Designing a minibinder against immunity protein 53

The surface this binder covers is an exposed strand of the target, the loop that continues from it, and the face of the neighbouring sheet, where aromatic and charged side chains sit close together. The target is immunity protein 53 of a polymorphic toxin system, possibly just one domain of it, and the binder is an 87-residue miniprotein. All structures and binding effects here are inferred by computation, and none has been measured.

The target sequence: MLTNKPLRGYWCECWTEDLSDGMQWPALRASFDAYSAPQADRWVAVTLRTISPALDPDASDQAWAWLYQGRITTRQALMRAEPCAVTVAQDQTRITWTIRPVLFLPLAHRQGPELPPCTQEFKPGTPHASD

The starting binder: QVVLDIEEKERVVIRYDFGLSGGNYLRAAVIFTLTKDSDSDGVTLKAEERVLSSSSSSSSSDEERRAILREIFREALERFMEYLRSR

Structure prediction before any mutation:
């Protein structure tokens, strides 16, 4: 029984929350399957750097504090199999990245009555990025 | 058998690619978190279901989508329980 063995890794998510209404649900913006602690914290670092040009000074300071200091602590916690979260807030928006140590079970695939071949291509992340 | 030696905290992710009629699709994940309280006899199972992506077809069948998500959850739970028994 060595085929299709579960794999240890990290389930990563990025959520946004609009605080202006007070009743908004957080929205899942992206997810990522990581198979090492460095891969997981790198995903957060890359996505954080991607938004950094749009951050105001206070949010930018939060981002860089994590990039330089918090990332090291995050890596160490992940190596101890501890979940981690990174949060940046600007104006009425809060962005949260979560990294949770997990075991990935083999991919479950199920088809309905009919599935055209072009719809079977899998791509990670959100299905549409509109800003 | 060997499954009874559960870690204090165990978290498992099962991904699903579900093809629908008319060329539609649903990609989902179910995350199970099993927490064993070292101070008591309790075991807590938490389940989270995520819709990762789906076709944007305008189906007015919210009920059908909910039924599919329930079936995904049921199957994911069976797979999780099978994993627990086999470890």
């Amino acid at each position: 029984m060595l085929t299709n063995k579960p794999l240890r890794g990290y389930w990563c998510e990025c959520w946004t929350e609009d605080l202006s209404d007070g009743m908004q649900w957080p929205a899942l913006r992206a997810s990522f399957d990581a198979y090492s602690a460095p891969q997981a914290d790198r995903w957060v670092a890359v996505t954080l750097r991607t938004i950094s040009p749009a951050l105001d000074p206070d949010a930018s300071d939060q981002a860089w504090a994590w990039l330089y200091q918090g990332r090291i602590t995050t890596r160490q916690a992940l190596m101890r199999a501890e979940p981690c979260a990174v949060t940046v807030a600007q104006d009425q928006t809060r962005i949260t990245w979560t990294i949770r140590p997990v075991l990935f079970l083999p991919l479950a695939h199920r088809q309905g009555p009919e599935l055209p071949p072009c719809t079977q291509e899998f791509k990670p992340g959100t299905p549409h990025a509109s800003d | 058998q060997v499954v009874l030696d559960i870690e204090e905290k165990e978290r498992v992710v099962i991904r699903y690619d579900f093809g629908l009629s008319g060329g539609n699709y649903l990609r989902a994940a179910v995350i199970f978190t099993l927490t064993k309280d070292s101070d008591s006899d309790g075991v807590t199972l938490k389940a989270e279901e995520r819709v990762l992506s789906s076709s944007s077809s305008s189906s007015s069948s919210d009920e059908e989508r909910r039924a599919i998500l329930r079936e995904i959850f049921r199957e994911a739970l069976e797979r999780f329980m099978e994993y627990l028994r086999s470890r």

In the starting model, the binder's first strand pairs with the target's backbone at Leu103 and Leu105. Its second and third strands reach across the target's sheet, and its helix meets the target around Leu105 and Arg110. Each mutant is made from, and compared with, the best design so far, which I call the template. Substitutions are always in the binder.

Do Ser21 to Glu and Arg27 to Lys together help, hurt or make no difference? They are predicted to be neutral, so the template stays. Position 21, on the first strand, goes from having no steady contact to grazing the target's Thr126, while position 27, on the second, stays out of contact. The binder shifts and its Arg15 stops packing against the target's Asp33, at no apparent net cost.

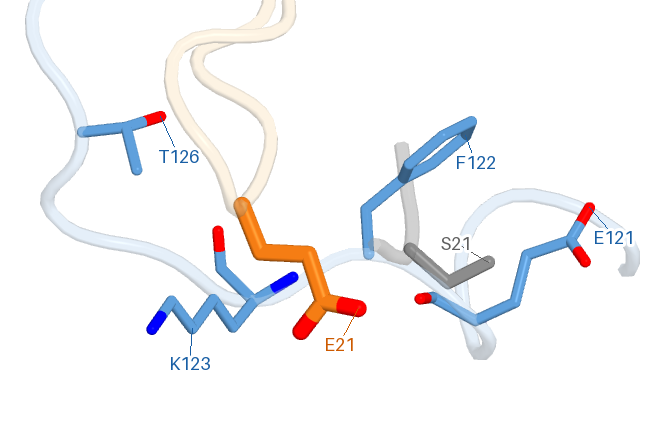
Ser21 to Glu near the target's Glu121, Phe122, Lys123 and Thr126, with the old binder laid onto the new pose, the old side chain gray, the new one orange and target residues blue. Dashes in these pictures mark polar contacts in a single prediction; the text goes by what most predictions agree on, which may be fewer bonds.

How does Arg15 to Lys rate as a modification? Beneficial, according to the prediction, and this mutant becomes the template. Arginine at this first-strand position packs against the target's Asp33 and forms a salt bridge with it. Lysine does the same, but also packs on the target's Trp11 and makes a backbone hydrogen bond with its Ala108. The slimmer side chain may let the strand settle closer while still supplying a positive charge.

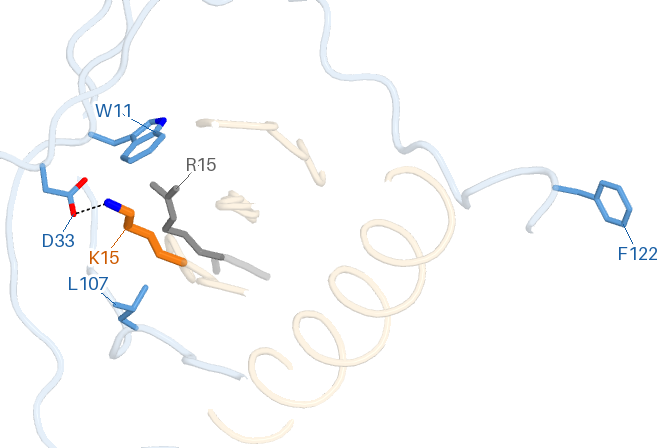
Arg15 to Lys, with the target's Trp11, Asp33, Leu107 and Phe122.

If only improvements are worth making, does Glu48 to Asp qualify? It doesn't; predicted binding goes down, and the template keeps Glu48. From the third strand, glutamate forms a salt bridge with the target's Arg100, whereas aspartate makes no steady contact. The charge is the same, but the side chain is one carbon shorter and probably cannot span the gap.

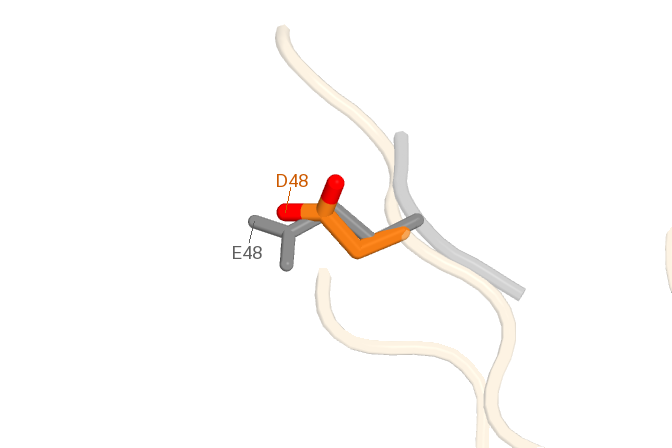
Glu48 to Asp, with the old binder laid onto the new pose and no target residue close enough to draw.

Does Leu20 to Ile weaken binding? No, predicted binding looks unaffected, and the template is unchanged. Neither side chain at this first-strand position touches the target steadily, so moving the branch point has little to disturb.

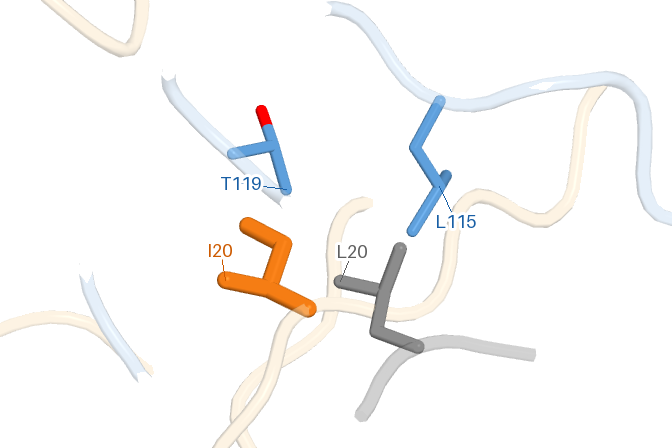
Leu20 to Ile, with the target's Leu115 and Thr119.

Does the Lys15 to Tyr mutant outperform the template? No, it is predicted to do far worse, and it is dropped. The mutant cannot be placed on the target with any confidence, so there are no new contacts to read. A likely explanation is that a bulky, neutral ring cannot replace lysine's salt bridge with the target's Asp33.

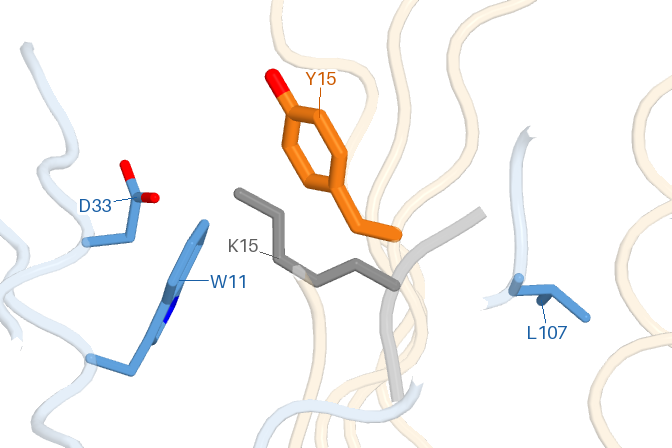
Lys15 to Tyr, with the target's Trp11, Asp33 and Leu107.

Should we expect Arg70 to Asn with Phe73 to Ser to leave binding intact, or change it? The prediction leaves it intact, and the template stands. Both positions lie on the helix. Arg70 only brushes the target's Pro124 and Phe73 has no steady contact, so little is given up when their replacements make no lasting contact either.

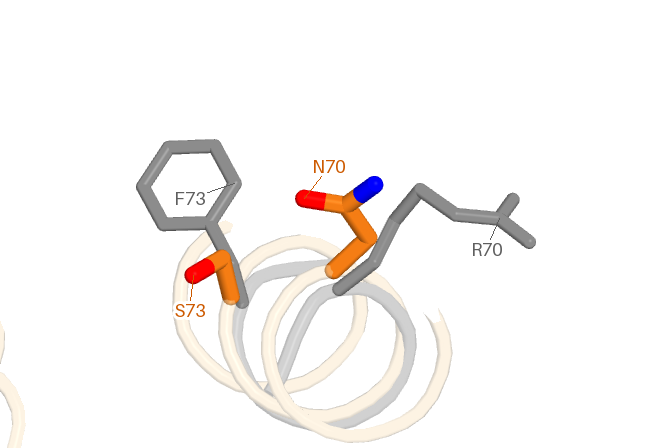
Arg70 to Asn and Phe73 to Ser, with the old binder laid onto the new pose and no target residue near enough to show.

Is Gly19 to Asp, paired with Gly42 to Glu, a help, a hindrance or neither? A predicted help, and both substitutions enter the template. Gly19, on the first strand, offers only a backbone hydrogen bond with the target's Arg110. Aspartate keeps it, adds another with the target's Gly112, and hydrogen-bonds to its His109. Position 42 is in a loop and out of contact before and after. The longer strand pairing is a plausible source of the gain, though the two substitutions are not tested separately.

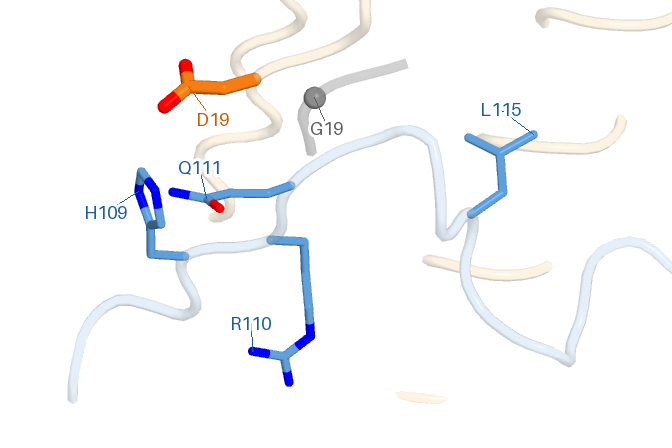
Gly19 to Asp, with the target's His109, Arg110, Gln111 and Leu115.

What is the verdict on Gln1 to Asp? Neutral, most likely, with computed binding about the same and no change of template. The binder's first residue makes no steady contact in either form, so the added charge has no evident partner.

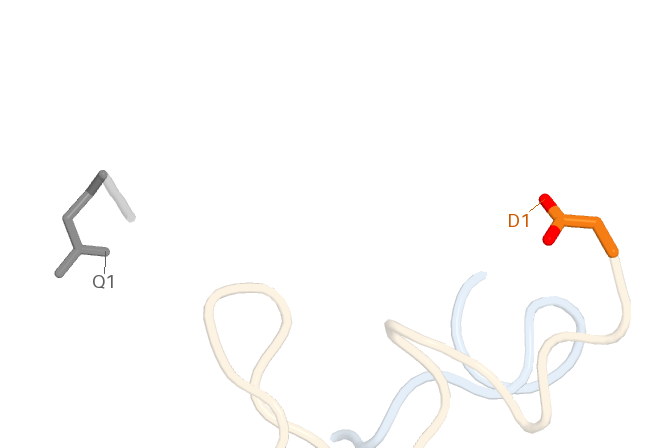
Gln1 to Asp, with the old binder laid onto the new pose and no target residue within drawing range.

Would Asp19 to Gly, Ala67 to Ile and Glu71 to Pro together earn a place on a tight budget? They wouldn't; predicted binding falls sharply, and all three are discarded. Glycine gives up the bonds to the target's His109 and Gly112, retaining the one to Arg110. On the helix, Ile67 and Pro71 turn glancing contacts into packing against the target's Cys118 and Pro116, respectively. However, proline lacks the backbone NH that a helix uses for hydrogen bonding, so a distorted helix could share the blame with the shortened strand pairing.

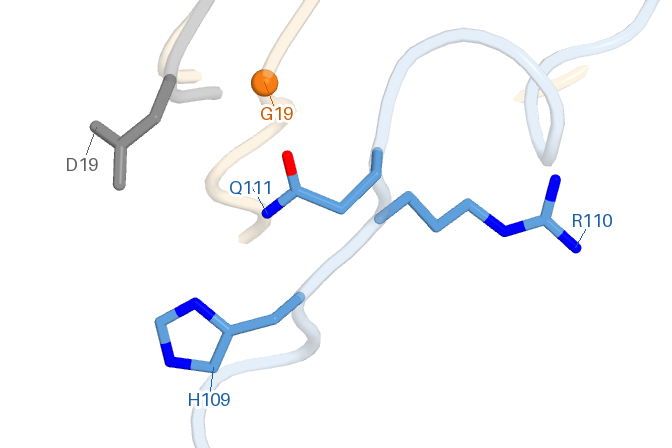
Asp19 to Gly, with the target's His109, Arg110 and Gln111.

Does Lys15 to Leu weaken binding? Yes, severely in the prediction, so lysine stays. Leucine still packs against the target's Trp11 and Asp33, but loses the salt bridge and the backbone bond with Ala108. Further along the strand, the binder's Asp17 loses its packing on the target's Leu107 and its backbone bonds with Ala108 and Arg110. Filling the space is apparently not enough, and the charge may help hold this stretch of strand in place.

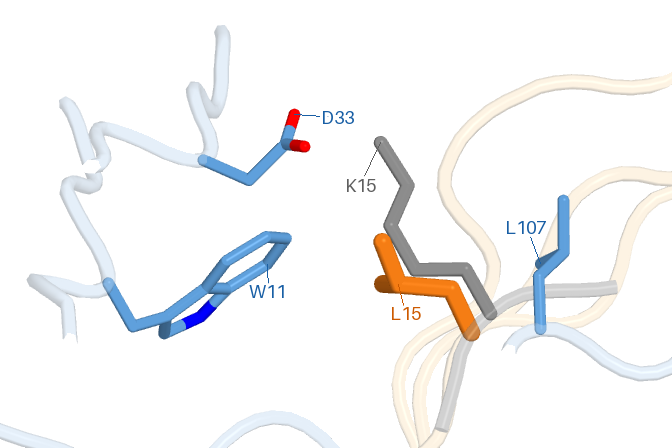
Lys15 to Leu, with the target's Trp11, Asp33 and Leu107.

Does the Val12 to Leu mutant beat the template? No, it is predicted to underperform and is set aside. Both side chains pack from the first strand against the target's Leu103 and Leu105. But the binder shifts, and its Tyr83 loses contact with the target's Leu103, even as its Arg50 gains packing on the target's Glu13. Leucine may crowd this shared hydrophobic patch, and it is also generally less suited to strands than valine.

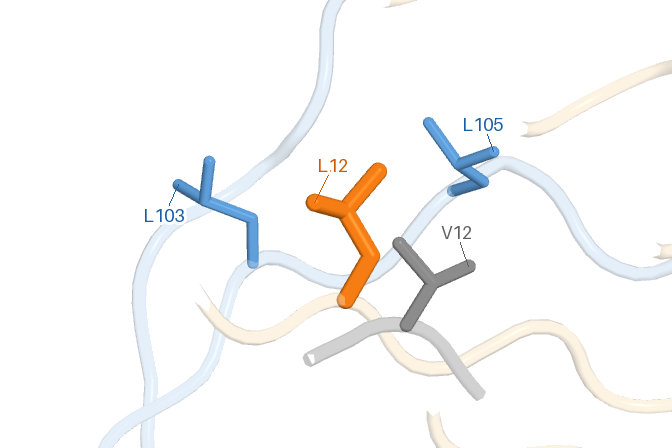
Val12 to Leu, with the target's Leu103 and Leu105.

Will binding hold steady or change with Lys15 to Tyr, Leu52 to Asn and Arg70 to Leu? It is expected to change, much for the worse, and the template is retained. No reliable bound structure emerges. The mutant removes the charge facing the target's Asp33 and puts a polar side chain where Leu52, on the third strand, packs against the target's Trp11. Arg70 has no steady contact to lose. Tyr15 alone fared as badly in an earlier template, so this says little about the other two substitutions.

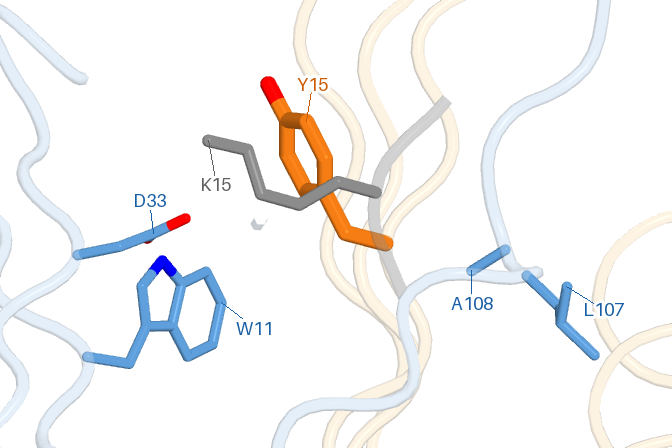
Lys15 to Tyr in the triple mutant, with the target's Trp11, Asp33, Leu107 and Ala108.

Does Lys15 to Ile help, hurt or do nothing? It is predicted to hurt a great deal and is not kept. Isoleucine packs on the target's Asp33 and Phe104, but the salt bridge, the Trp11 contact and the backbone bond with Ala108 disappear. The binder's Asp17 again loses its hold on the target's Leu107 and Ala108. Even a strand-friendly side chain does poorly here, which points to the missing charge that it shares with leucine and tyrosine.

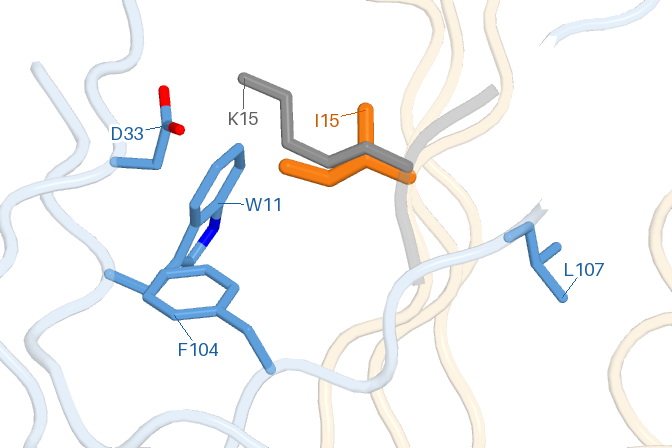
Lys15 to Ile, with the target's Trp11, Asp33, Phe104 and Leu107.

How should we rate Arg11 to Ala together with Glu71 to Ala? Most likely neutral for predicted binding, leaving the template as it is. On the first strand, Ala11 keeps the packing on the target's Val102 and the backbone bond with Leu103. It loses arginine's packing on Arg100 and hydrogen bond to Pro101, but also removes a positive charge from beside the target's Arg100, so loss and relief may cancel. Ala71 packs on the target's Pro116, which glutamate only skimmed.

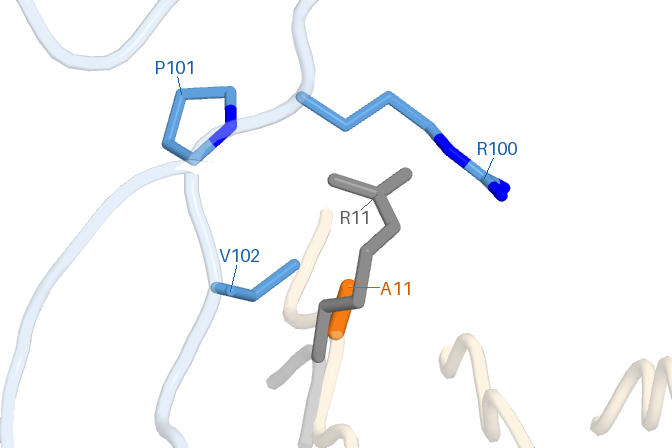
Arg11 to Ala, with the target's Arg100, Pro101 and Val102.

Does Ile31 to Glu with Arg70 to Lys make the cut as an improvement? It doesn't; computed binding drops steeply, and neither is carried forward. Position 31, on the second strand, trades packing on the target's Trp11 for a salt bridge with its Arg100. Meanwhile, the binder's Glu48 loses its own bridge to that arginine, and its Arg11 loses the bond to the target's Pro101. Position 70 remains out of contact. The new charge seems merely to displace an existing partner, and may sit uncomfortably near the target's Glu13.

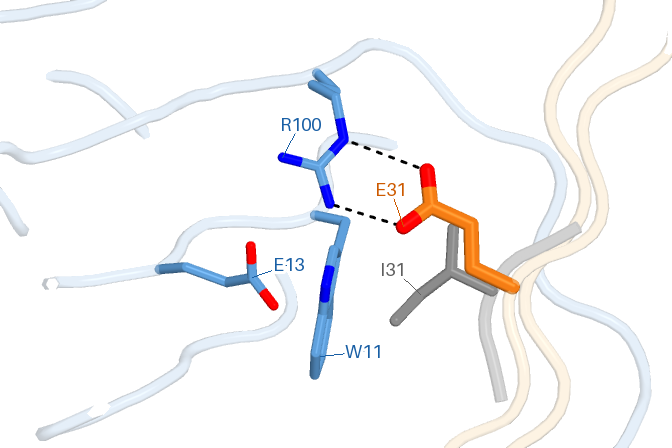
Ile31 to Glu, with the target's Trp11, Glu13 and Arg100.

Do Arg11 to Trp, Val13 to Leu and Tyr16 to Phe weaken binding? No, they are predicted to strengthen it, and all three join the template. The binder's new Trp11 packs against the target's Pro83, Arg100, Pro101 and Val102 and keeps the backbone bond with Leu103. It gives up the hydrogen bond to Pro101, but a broad, neutral ring can lie against prolines and an arginine without charge repulsion.

The binder's Leu13 keeps valine's contacts with the target's Trp11, Val102 and Phe104, and its Phe16 packs on Ala108 as tyrosine did. Elsewhere, the binder's Asp17, Arg50 and Arg79 gain packing while Val12, Lys15 and Ile31 lose some. The tryptophan is an appealing explanation, but the credit belongs to the set.

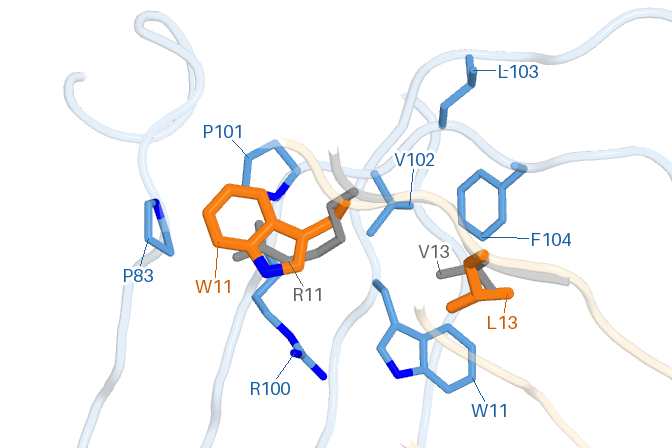
Val13 to Leu and Arg11 to Trp, with the target's Trp11, Pro83 and Arg100 through Phe104.

Does Ile31 to Leu combined with Arg74 to Glu outperform the template? No, they are predicted to perform alike, and the template stays. Ile31 now only grazes the target's Trp11, Glu13 and Arg100, whereas leucine packs on Arg100. Position 74, on the helix, has no steady contact either way. The binder's Glu48 loses its salt bridge, a loss that the new packing may offset.

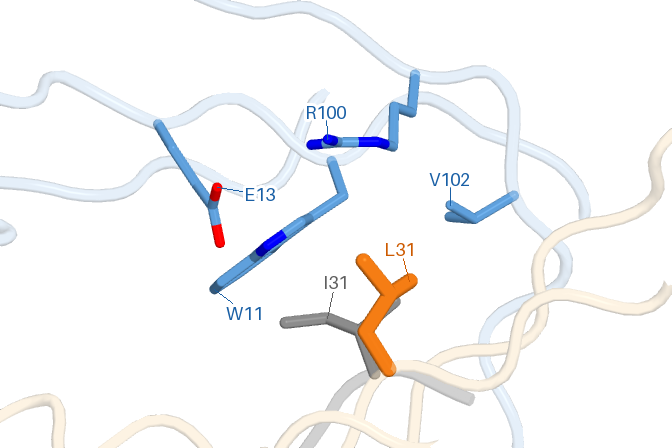
Ile31 to Leu, with the target's Trp11, Glu13, Arg100 and Val102.

The best design overall carries Arg11 to Trp, Val13 to Leu, Arg15 to Lys, Tyr16 to Phe, Gly19 to Asp and Gly42 to Glu. It is predicted to bind far better than the starting binder, with a confidently modelled interface.

The final sequence: QVVLDIEEKEWVLIKFDFDLSGGNYLRAAVIFTLTKDSDSDEVTLKAEERVLSSSSSSSSSDEERRAILREIFREALERFMEYLRSR

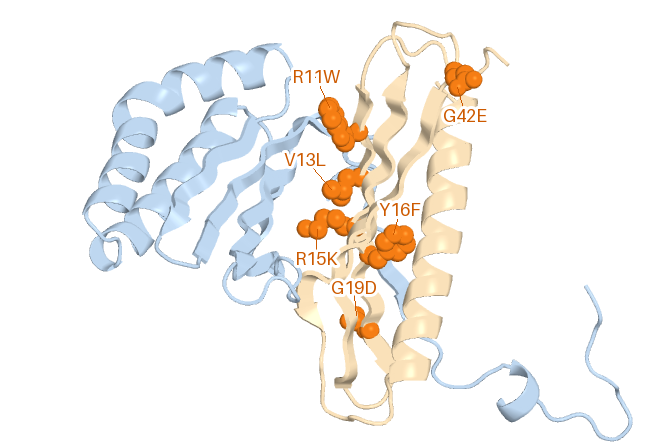
The final complex, with the target pale blue, the binder pale orange and side chains that differ from the start as orange spheres.

For this target, the predictions favor a binder strand, positions 11 to 19, that pairs with the target's backbone from Leu103 to Gly112. Position 15 needs a positive charge facing the target's Asp33, with lysine preferred to arginine. Position 12 suits a compact valine against the target's Leu103 and Leu105, a patch also covered by the binder's Tyr83. The best design adds tryptophan at 11, hydrophobic side chains at 13 and 16, and aspartate at 19 to meet the target's His109, though these gains all came in combinations.

Beyond that strand, the models favor glutamate's reach at binder position 48 toward the target's Arg100. They also retain the binder's Ala29 and Leu52 against the target's Trp11, and salt bridges from the binder's Arg50 and Glu75 to the target's Glu13 and Arg110, respectively. They argue against uncharged side chains at 15, leucine at 12 and aspartate at 48, and more tentatively against glutamate at 31 or proline within the helix.